Our target is a RanBP2-type domain-containing protein from Fusarium, or possibly one domain of it.

Target sequence: MSEMEGVVATQAVVAMDITEPDPHESRDENKPAFDIKKPKPTIQIRDNLLYWKCNQTLHDGSVCGSYNELDFKQCKDCKSRRGIGDDGTDAYGTKIAKIVFVNNKNGEELWQYASEE

We start from a helical minibinder of 75 residues: SIEILKQRIQEFLDNKYYQDPEKREYLLEFVQENADEDFRENARNFIAAVREADDAEEIKIYARFFLSILEDEEQ

Predicted starting complex, target first:
Amino acid sequence: MSEMEGVVATQAVVAMDITEPDPHESRDENKPAFDIKKPKPTIQIRDNLLYWKCNQTLHDGSVCGSYNELDFKQCKDCKSRRGIGDDGTDAYGTKIAKIVFVNNKNGEELWQYASEE
Amino acid sequence: SIEILKQRIQEFLDNKYYQDPEKREYLLEFVQENADEDFRENARNFIAAVREADDAEEIKIYARFFLSILEDEEQ
């Protein structure tokens, strides 16, 4: 038994027997990981969202940067209305959110928070 | 036109196309090509938001919000 010739046919049969080995892995890969959950954008105002920072570019090319109380939608310094791209902060001025959309009909703001509560 | 854009976004939501990366990119290209001057900035912001999203539910939220903006502009 010095030489075997039917090797090619055996190899083809083996390859066909190994079809889709991991269908359940495909289901797992389609789901996002749960260890760190990115917050969903929301109209909800968290308890620690207290101020907003105006990011309007001024006439001289600088950014306004004024901090305003959340209840006031007009920047106290440059008078721009709060909108997309402005930051939400906690009591210490730390950025915790940003506005990603504004509904022009009713003024609702869609906030994206940086982390889960 | 704005009507064609609204129809395409509604189909995207109704058929859950936000779960399919190829369907998402197709919508984004369509939005970029069909955003006229009146809502081009909102379209740009929508495209950026979808590309930054890692979760299909975020994309669904963005698409619903963008659709409501387009419906308001009709008035």
């Amino acid at each position: 038994m010095s030489e075997m010739e039917g090797v090619v046919a055996t190899q083809a049969v083996v390859a066909m027997d190994i079809t889709e080995p991991d269908p359940h892995e495909s289901r797992d890969e389609n789901k996002p990981a749960f260890d760190i959950k990115k917050p969903k954008p929301t109209i909800q105002i968290r308890d620690n969202l207290l101020y907003w920072k105006c990011n309007q570019t001024l006439h001289d090319g600088s950014v306004c940067g004024s901090y305003n109380e959340l209840d006031f939608k007009q920047c106290k310094d440059c008078k721009s209305r709060r909108g997309i791209g402005d930051d939400g902060t906690d009591a210490y001025g730390t950025k915790i959110a940003k506005i990603v959309f504004v509904n022009n009909k009713n003024g609702e703001e869609l906030w994206q928070y940086a982390s889960e509560e | 036109s704005i009507e064609i854009l609204k129809q395409r976004i509604q189909e995207f939501l109704d058929n859950k196309y936000y779960q399919d990366p190829e369907k998402r990119e197709y919508l984004l290209e369509f939005v970029q090509e069909n955003a006229d001057e009146d809502f081009r900035e909102n379209a740009r912001n929508f495209i950026a938001a979808v590309r930054e999203a890692d979760d299909a539910e975020e994309i669904k939220i963005y698409a619903r919000f963008f659709l409501s903006i387009l419906e308001d502009e009709e008035q």

The target's site combines greasy strand residues, Val100, Phe101 and Leu110, with loops carrying Pro41, Ile84 and the lysines Lys38, Lys40 and Lys105. The binder meets it with its third and fourth helices.

Every structure and binding outcome here is a prediction from a modelled interface, not a measurement. Each step mutates the best design so far, our working design, and only improvements carry forward.

## Step 1: Y62E/D72G

With Y62E/D72G, the modelled complex seems more loosely bound. The binder's Tyr62 lay against the target's Pro41, Val100, Phe101 and Leu110, and its Asp72 against target Lys105. The variant has no reliable pose. A charge probably suits that greasy patch poorly, though glycine could also weaken the helix.

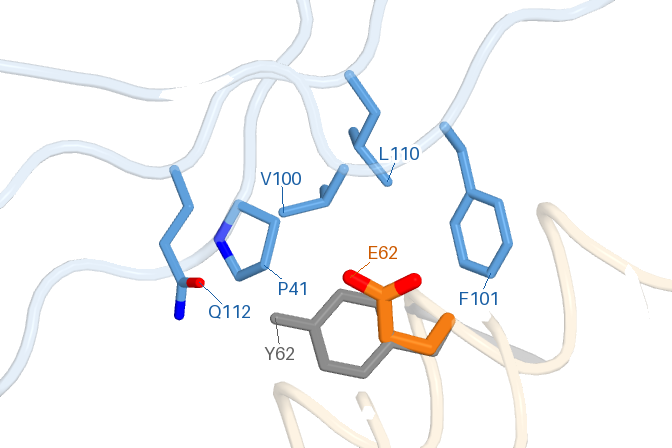
Y62E overlaid on the earlier pose near target Pro41, Val100, Phe101 and Leu110, with the old side chain gray, the new orange and the target's residues blue. The close-ups each come from a single predicted structure, whose polar contacts are dashed; a bond that most other predictions lack is treated as absent in the text.

## Step 2: N45A/Y62R

Introduced into this binder, N45A/Y62R impairs predicted binding. Alanine shortens binder Asn45, which touched target Ile84, and arginine puts the opposite charge at 62. Again the placement is uncertain. Perhaps that patch prefers a ring to either charge, but neither mutation at 62 comes alone.

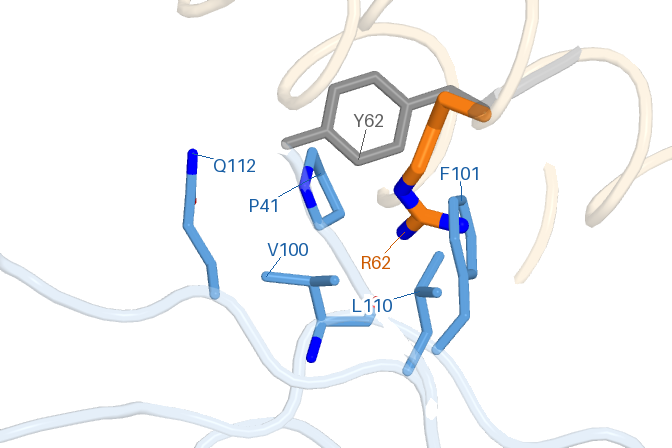
Y62R overlaid on the earlier pose near target Pro41, Val100, Phe101 and Leu110.

## Step 3: F46E/D72E

In this binder, F46E/D72E reduces computed binding. The binder's Phe46 rested on the target's Phe101, and no convincing arrangement replaces that contact. Trading a ring for a charge seems more disruptive than lengthening the acid at 72, though we cannot separate them.

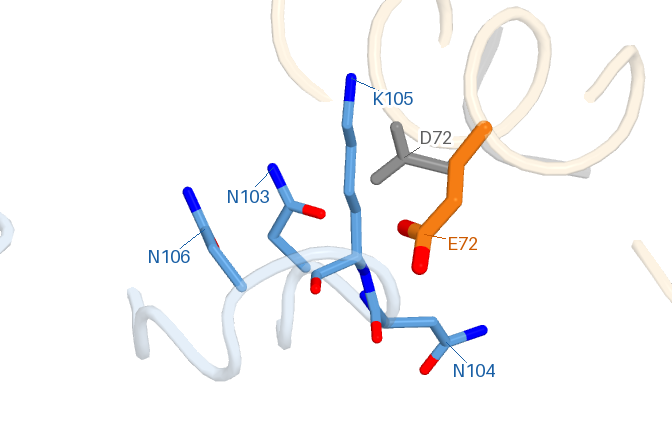
D72E overlaid on the earlier pose near target Asn103, Lys105 and Asn106.

## Step 4: I61A/F65T

The I61A/F65T variant underperforms the working design in predicted binding. Binder Ile61 covered target Pro41 and Leu110, while binder Phe65 covered target Phe101 and Leu110. Both replacements are smaller, so lost hydrophobic packing may explain why the variant finds no clear seat.

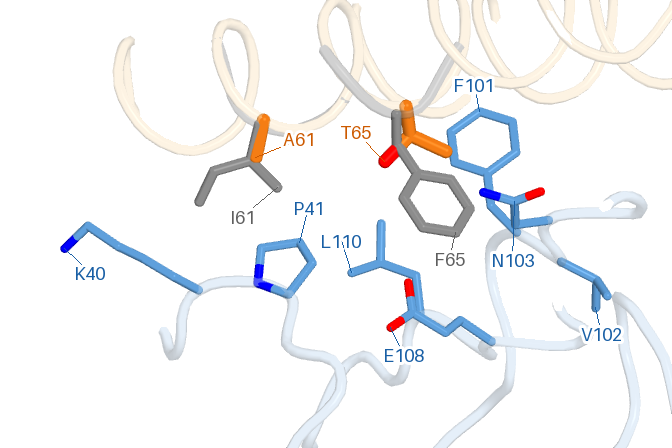
I61A/F65T overlaid on the earlier pose near target Pro41, Phe101 and Leu110.

## Step 5: N45I/D72E

We alter the binder by N45I/D72E, and its predicted grip tightens. The binder's Ile45 keeps the contact with target Ile84 and adds Phe101, suitable company for a hydrophobic side chain. Binder Glu72 still leans on target Lys105, and binder Phe65 now reaches target Glu108. Both mutations enter the working design.

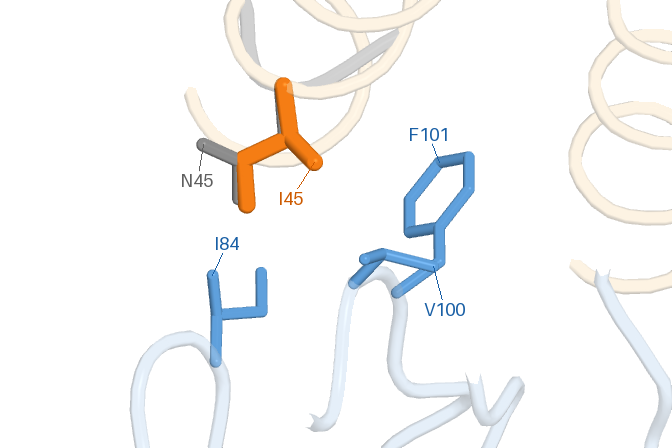
N45I near target Ile84, Val100 and Phe101, with the old binder overlaid on the new pose.

## Step 6: E58R/F66W

Once E58R/F66W is in the sequence, expected affinity is much lower. In the working design, binder Glu58 forms a salt bridge with target Lys38 and touches Pro41, while binder Phe66 meets target Phe101. The variant cannot be placed reliably. Arginine may repel the lysine, and tryptophan may be too bulky.

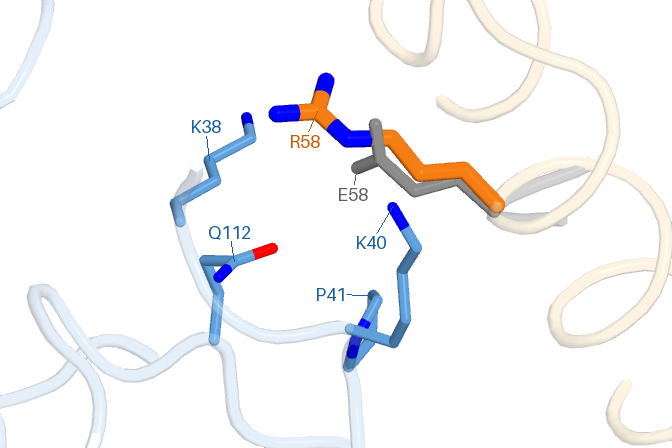
E58R overlaid on the earlier pose near target Lys38, Lys40 and Pro41.

## Step 7: D55N/E73L

With D55N/E73L, the modelled complex seems far more loosely bound. The binder's Asp55 and Glu73 made salt bridges to the target's Lys40 and Lys105, respectively. Neutral replacements cannot make either, which plausibly explains the uncertain pose.

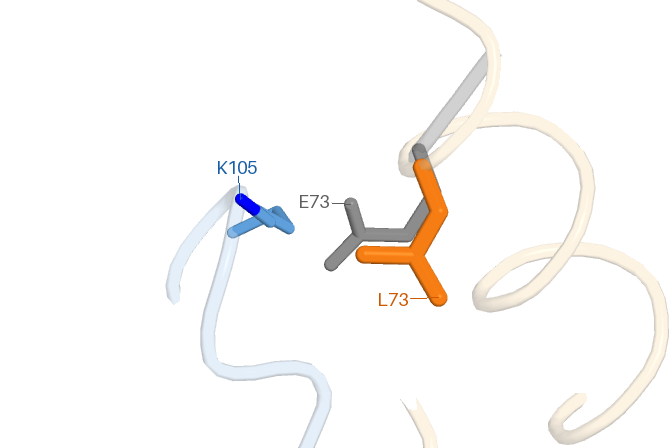
E73L overlaid on the earlier pose near target Lys105.

## Step 8: N42H/D55G

Introducing N42H/D55G greatly impairs predicted binding. Binder Asn42 only grazed target Phe101 and Val102, whereas the binder's loop residue Asp55 paired with target Lys40. No dependable pose emerges. Losing that pairing is one suspect, and crowding by histidine is another.

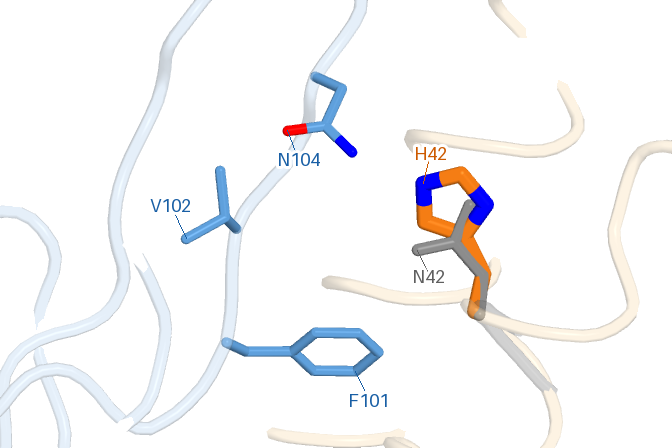
N42H overlaid on the earlier pose near target Phe101, Val102 and Asn104.

## Step 9: E58Y/E72R

Here E58Y/E72R sharply reduces computed binding. Tyrosine removes the binder's charged partner for target Lys38, and arginine brings a positive charge beside target Lys105. Either could account for the lack of a settled complex.

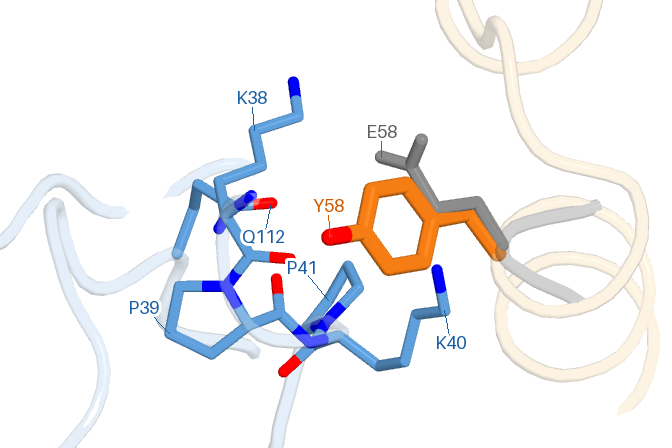
E58Y overlaid on the earlier pose near target Lys38, Lys40 and Pro41.

## Step 10: E58L

The E58L variant falls far short of the working design in predicted binding. Leucine could in principle still cover target Pro41, but it cannot bridge to Lys38, and the pose becomes unreliable. This lone mutation suggests that binder position 58 needs its negative charge.

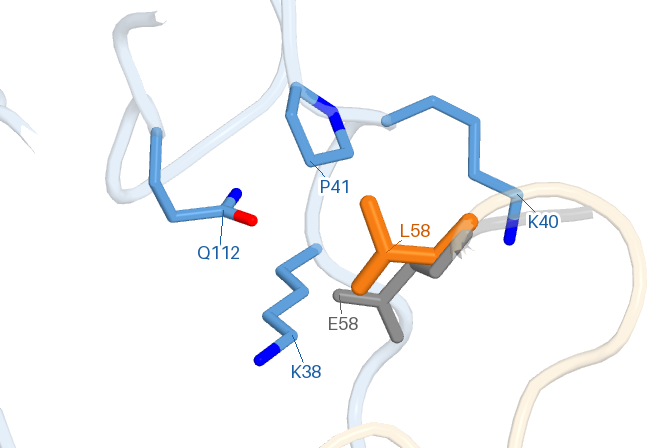
E58L overlaid on the earlier pose near target Lys38, Lys40 and Pro41.

## Step 11: I69L

We alter the binder by I69L, and its predicted grip loosens greatly. The binder's Ile69 sat against the target's Phe101 and Asn103, and leucine yields no trustworthy placement. The two are equally large and similarly greasy, so branching may matter, but the contacts don't explain so large a loss.

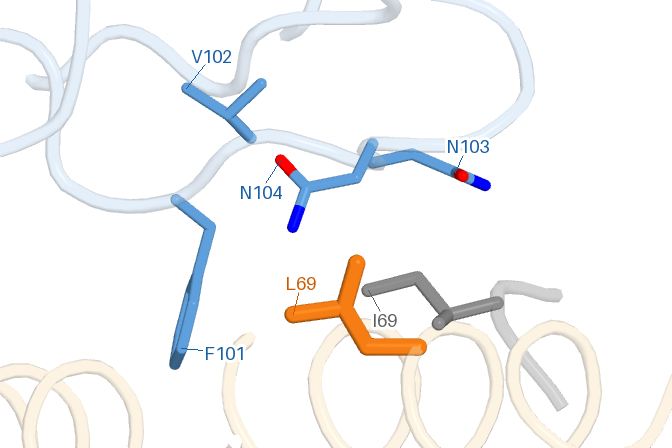
I69L near target Phe101, Val102 and Asn103.

## Step 12: E58Q/F66N

Once E58Q/F66N is in place, expected affinity is far lower, with no firm pose. Glutamine keeps the shape of binder Glu58 without the charge that paired with target Lys38, consistent with the other losses there. But asparagine also removes the binder's ring from beside target Phe101, so both may contribute.

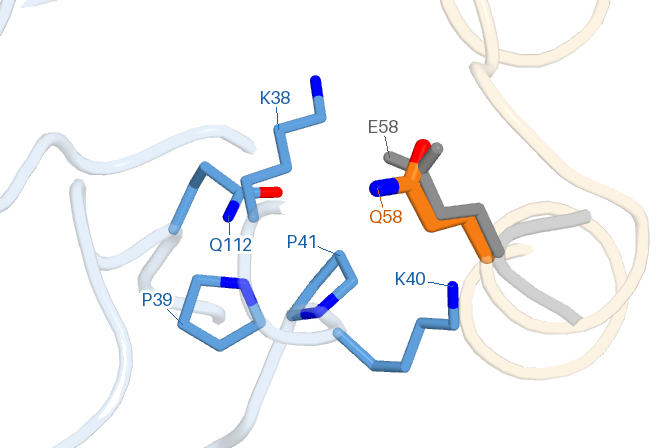
E58Q overlaid on the earlier pose near target Lys38, Lys40 and Pro41.

## Step 13: D54T/I61L

With D54T/I61L, the modelled complex seems much more loosely bound. The binder's Asp54 made another salt bridge to target Lys38, and its Ile61 nestled against target Lys40, Pro41 and Leu110. The variant's position is unresolved, perhaps through lost charge, altered shape, or both.

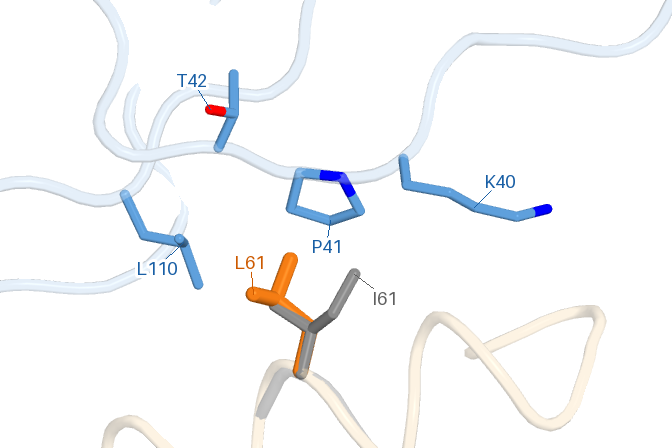
I61L overlaid on the earlier pose near target Lys40, Pro41 and Leu110.

## Step 14: D55E/I69Q

Bringing in D55E/I69Q severely impairs predicted binding and leaves the pose in doubt. Glutamate keeps the charge that binder Asp55 offered target Lys40, but with longer reach. Glutamine puts a polar group where binder Ile69 met target Phe101. Given the leucine result, position 69 may be enough to explain this.

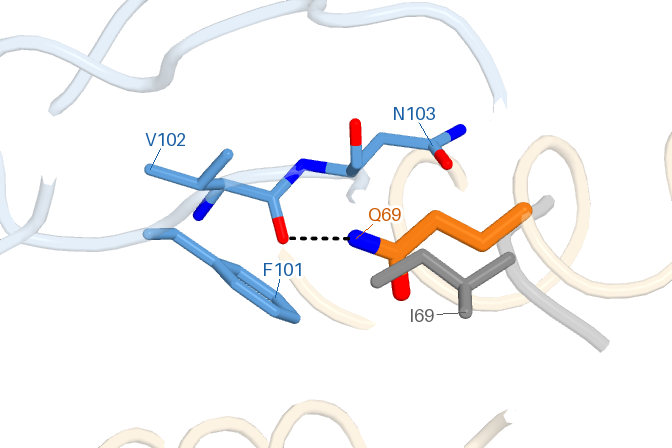
I69Q near target Phe101, Val102 and Asn103.

## Step 15: E72D

In this binder, E72D strongly boosts computed binding. Binder Glu72 only rested on target Lys105. Aspartate keeps that contact and adds hydrogen bonds to target Asn103 and Asn106, probably because the shorter side chain positions its carboxylate better.

We keep this return to the starting residue. The working design now differs from the start only by N45I, which points to isoleucine as the source of the gain in step 5.

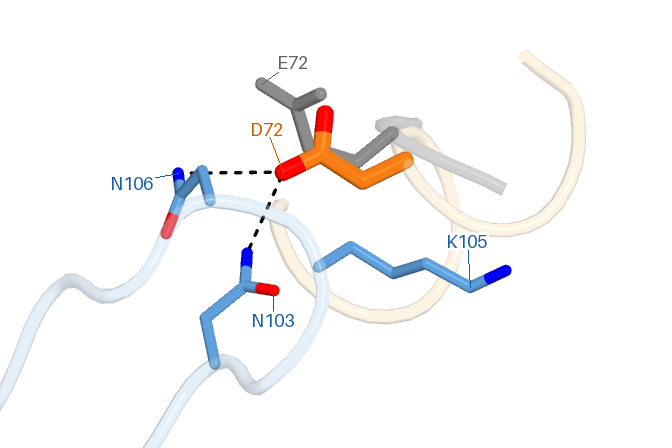
E72D near target Asn103, Lys105 and Asn106.

## Step 16: I45L/Q75K

The I45L/Q75K variant lags far behind the working design in predicted binding. Binder Ile45 lay on target Ile84 and Phe101, while the terminal Gln75 just brushed target Lys105. No credible pose remains. Leucine may fit poorly, or the new lysine may repel the target's.

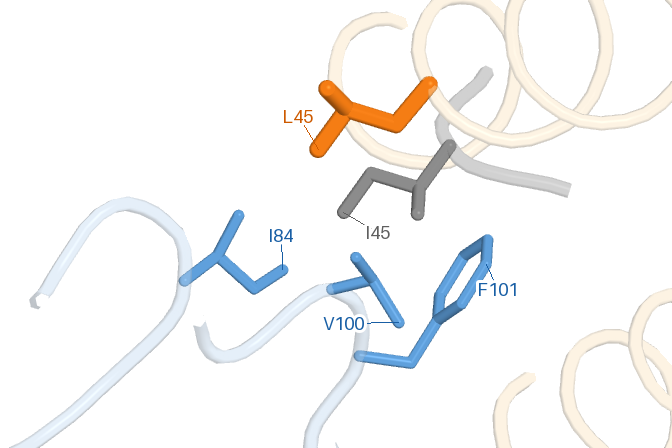
I45L near target Ile84, Val100 and Phe101.

## Step 17: I45N/A49L

We alter the binder by I45N/A49L, and its predicted grip tightens. Binder Ala49 had no lasting contact, but leucine reaches target Val100 and Phe101, plausibly burying more greasy surface. The restored Asn45 keeps target Ile84 and Phe101 and hydrogen-bonds to the backbone of Val100. Elsewhere, binder Glu73 gains packing against target Lys105, while binder Phe65 loses target Glu109. We keep both mutations, though this comparison cannot divide the credit.

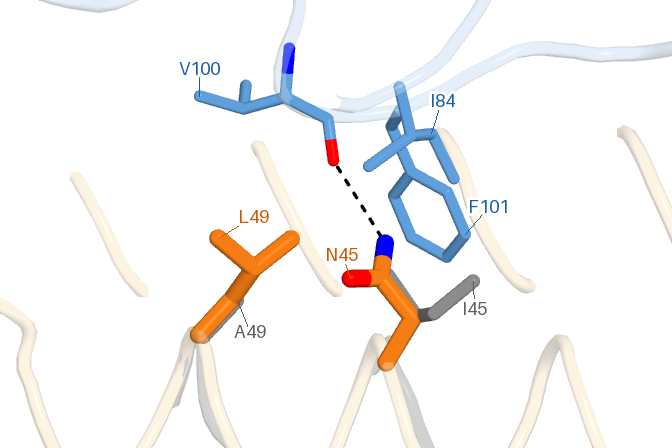
I45N/A49L near target Ile84, Val100 and Phe101.

## What this target wants

That variant is our best design overall: SIEILKQRIQEFLDNKYYQDPEKREYLLEFVQENADEDFRENARNFIALVREADDAEEIKIYARFFLSILEDEEQ

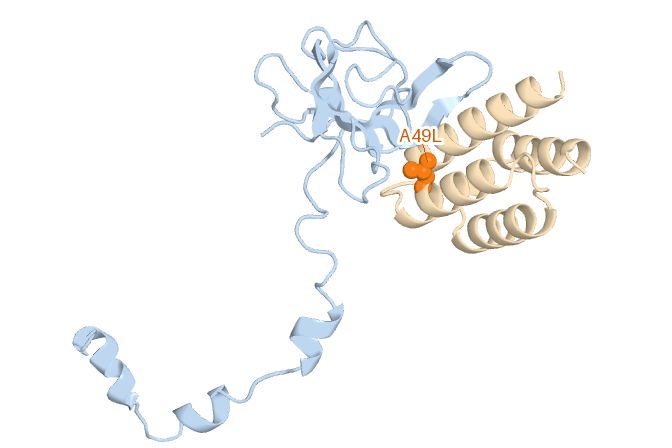
The whole final complex, target pale blue and binder pale orange, with the side chain that differs from the start as orange spheres.

Positions 45 and 72 have returned to their starting residues, so A49L is the only net mutation. With it, predicted binding is far better than at the start, and the interface is modelled with confidence.

The predictions favor a hydrophobic centre. The binder's Phe46, Leu49, Phe65, Phe66 and Ile69 surround target Phe101, while its Ile61 and Tyr62 cover target Pro41 and Leu110. At binder position 45, isoleucine helps when 49 is alanine, and asparagine serves well alongside Leu49.

Around that centre, they favor acids facing the target's lysines: binder Asp54 and Glu58 at Lys38, Asp55 at Lys40, and Glu73 at Lys105. Binder position 72 prefers aspartate, which bonds to the target's Asn103 and Asn106, over the longer glutamate.

They disfavor neutralizing or reversing those acids, putting polar groups into the centre, and shrinking its side chains. Much of that evidence comes from paired mutations, and the clearest single warnings are E58L and I69L: against this target, even swapping isoleucine for leucine can greatly weaken predicted binding.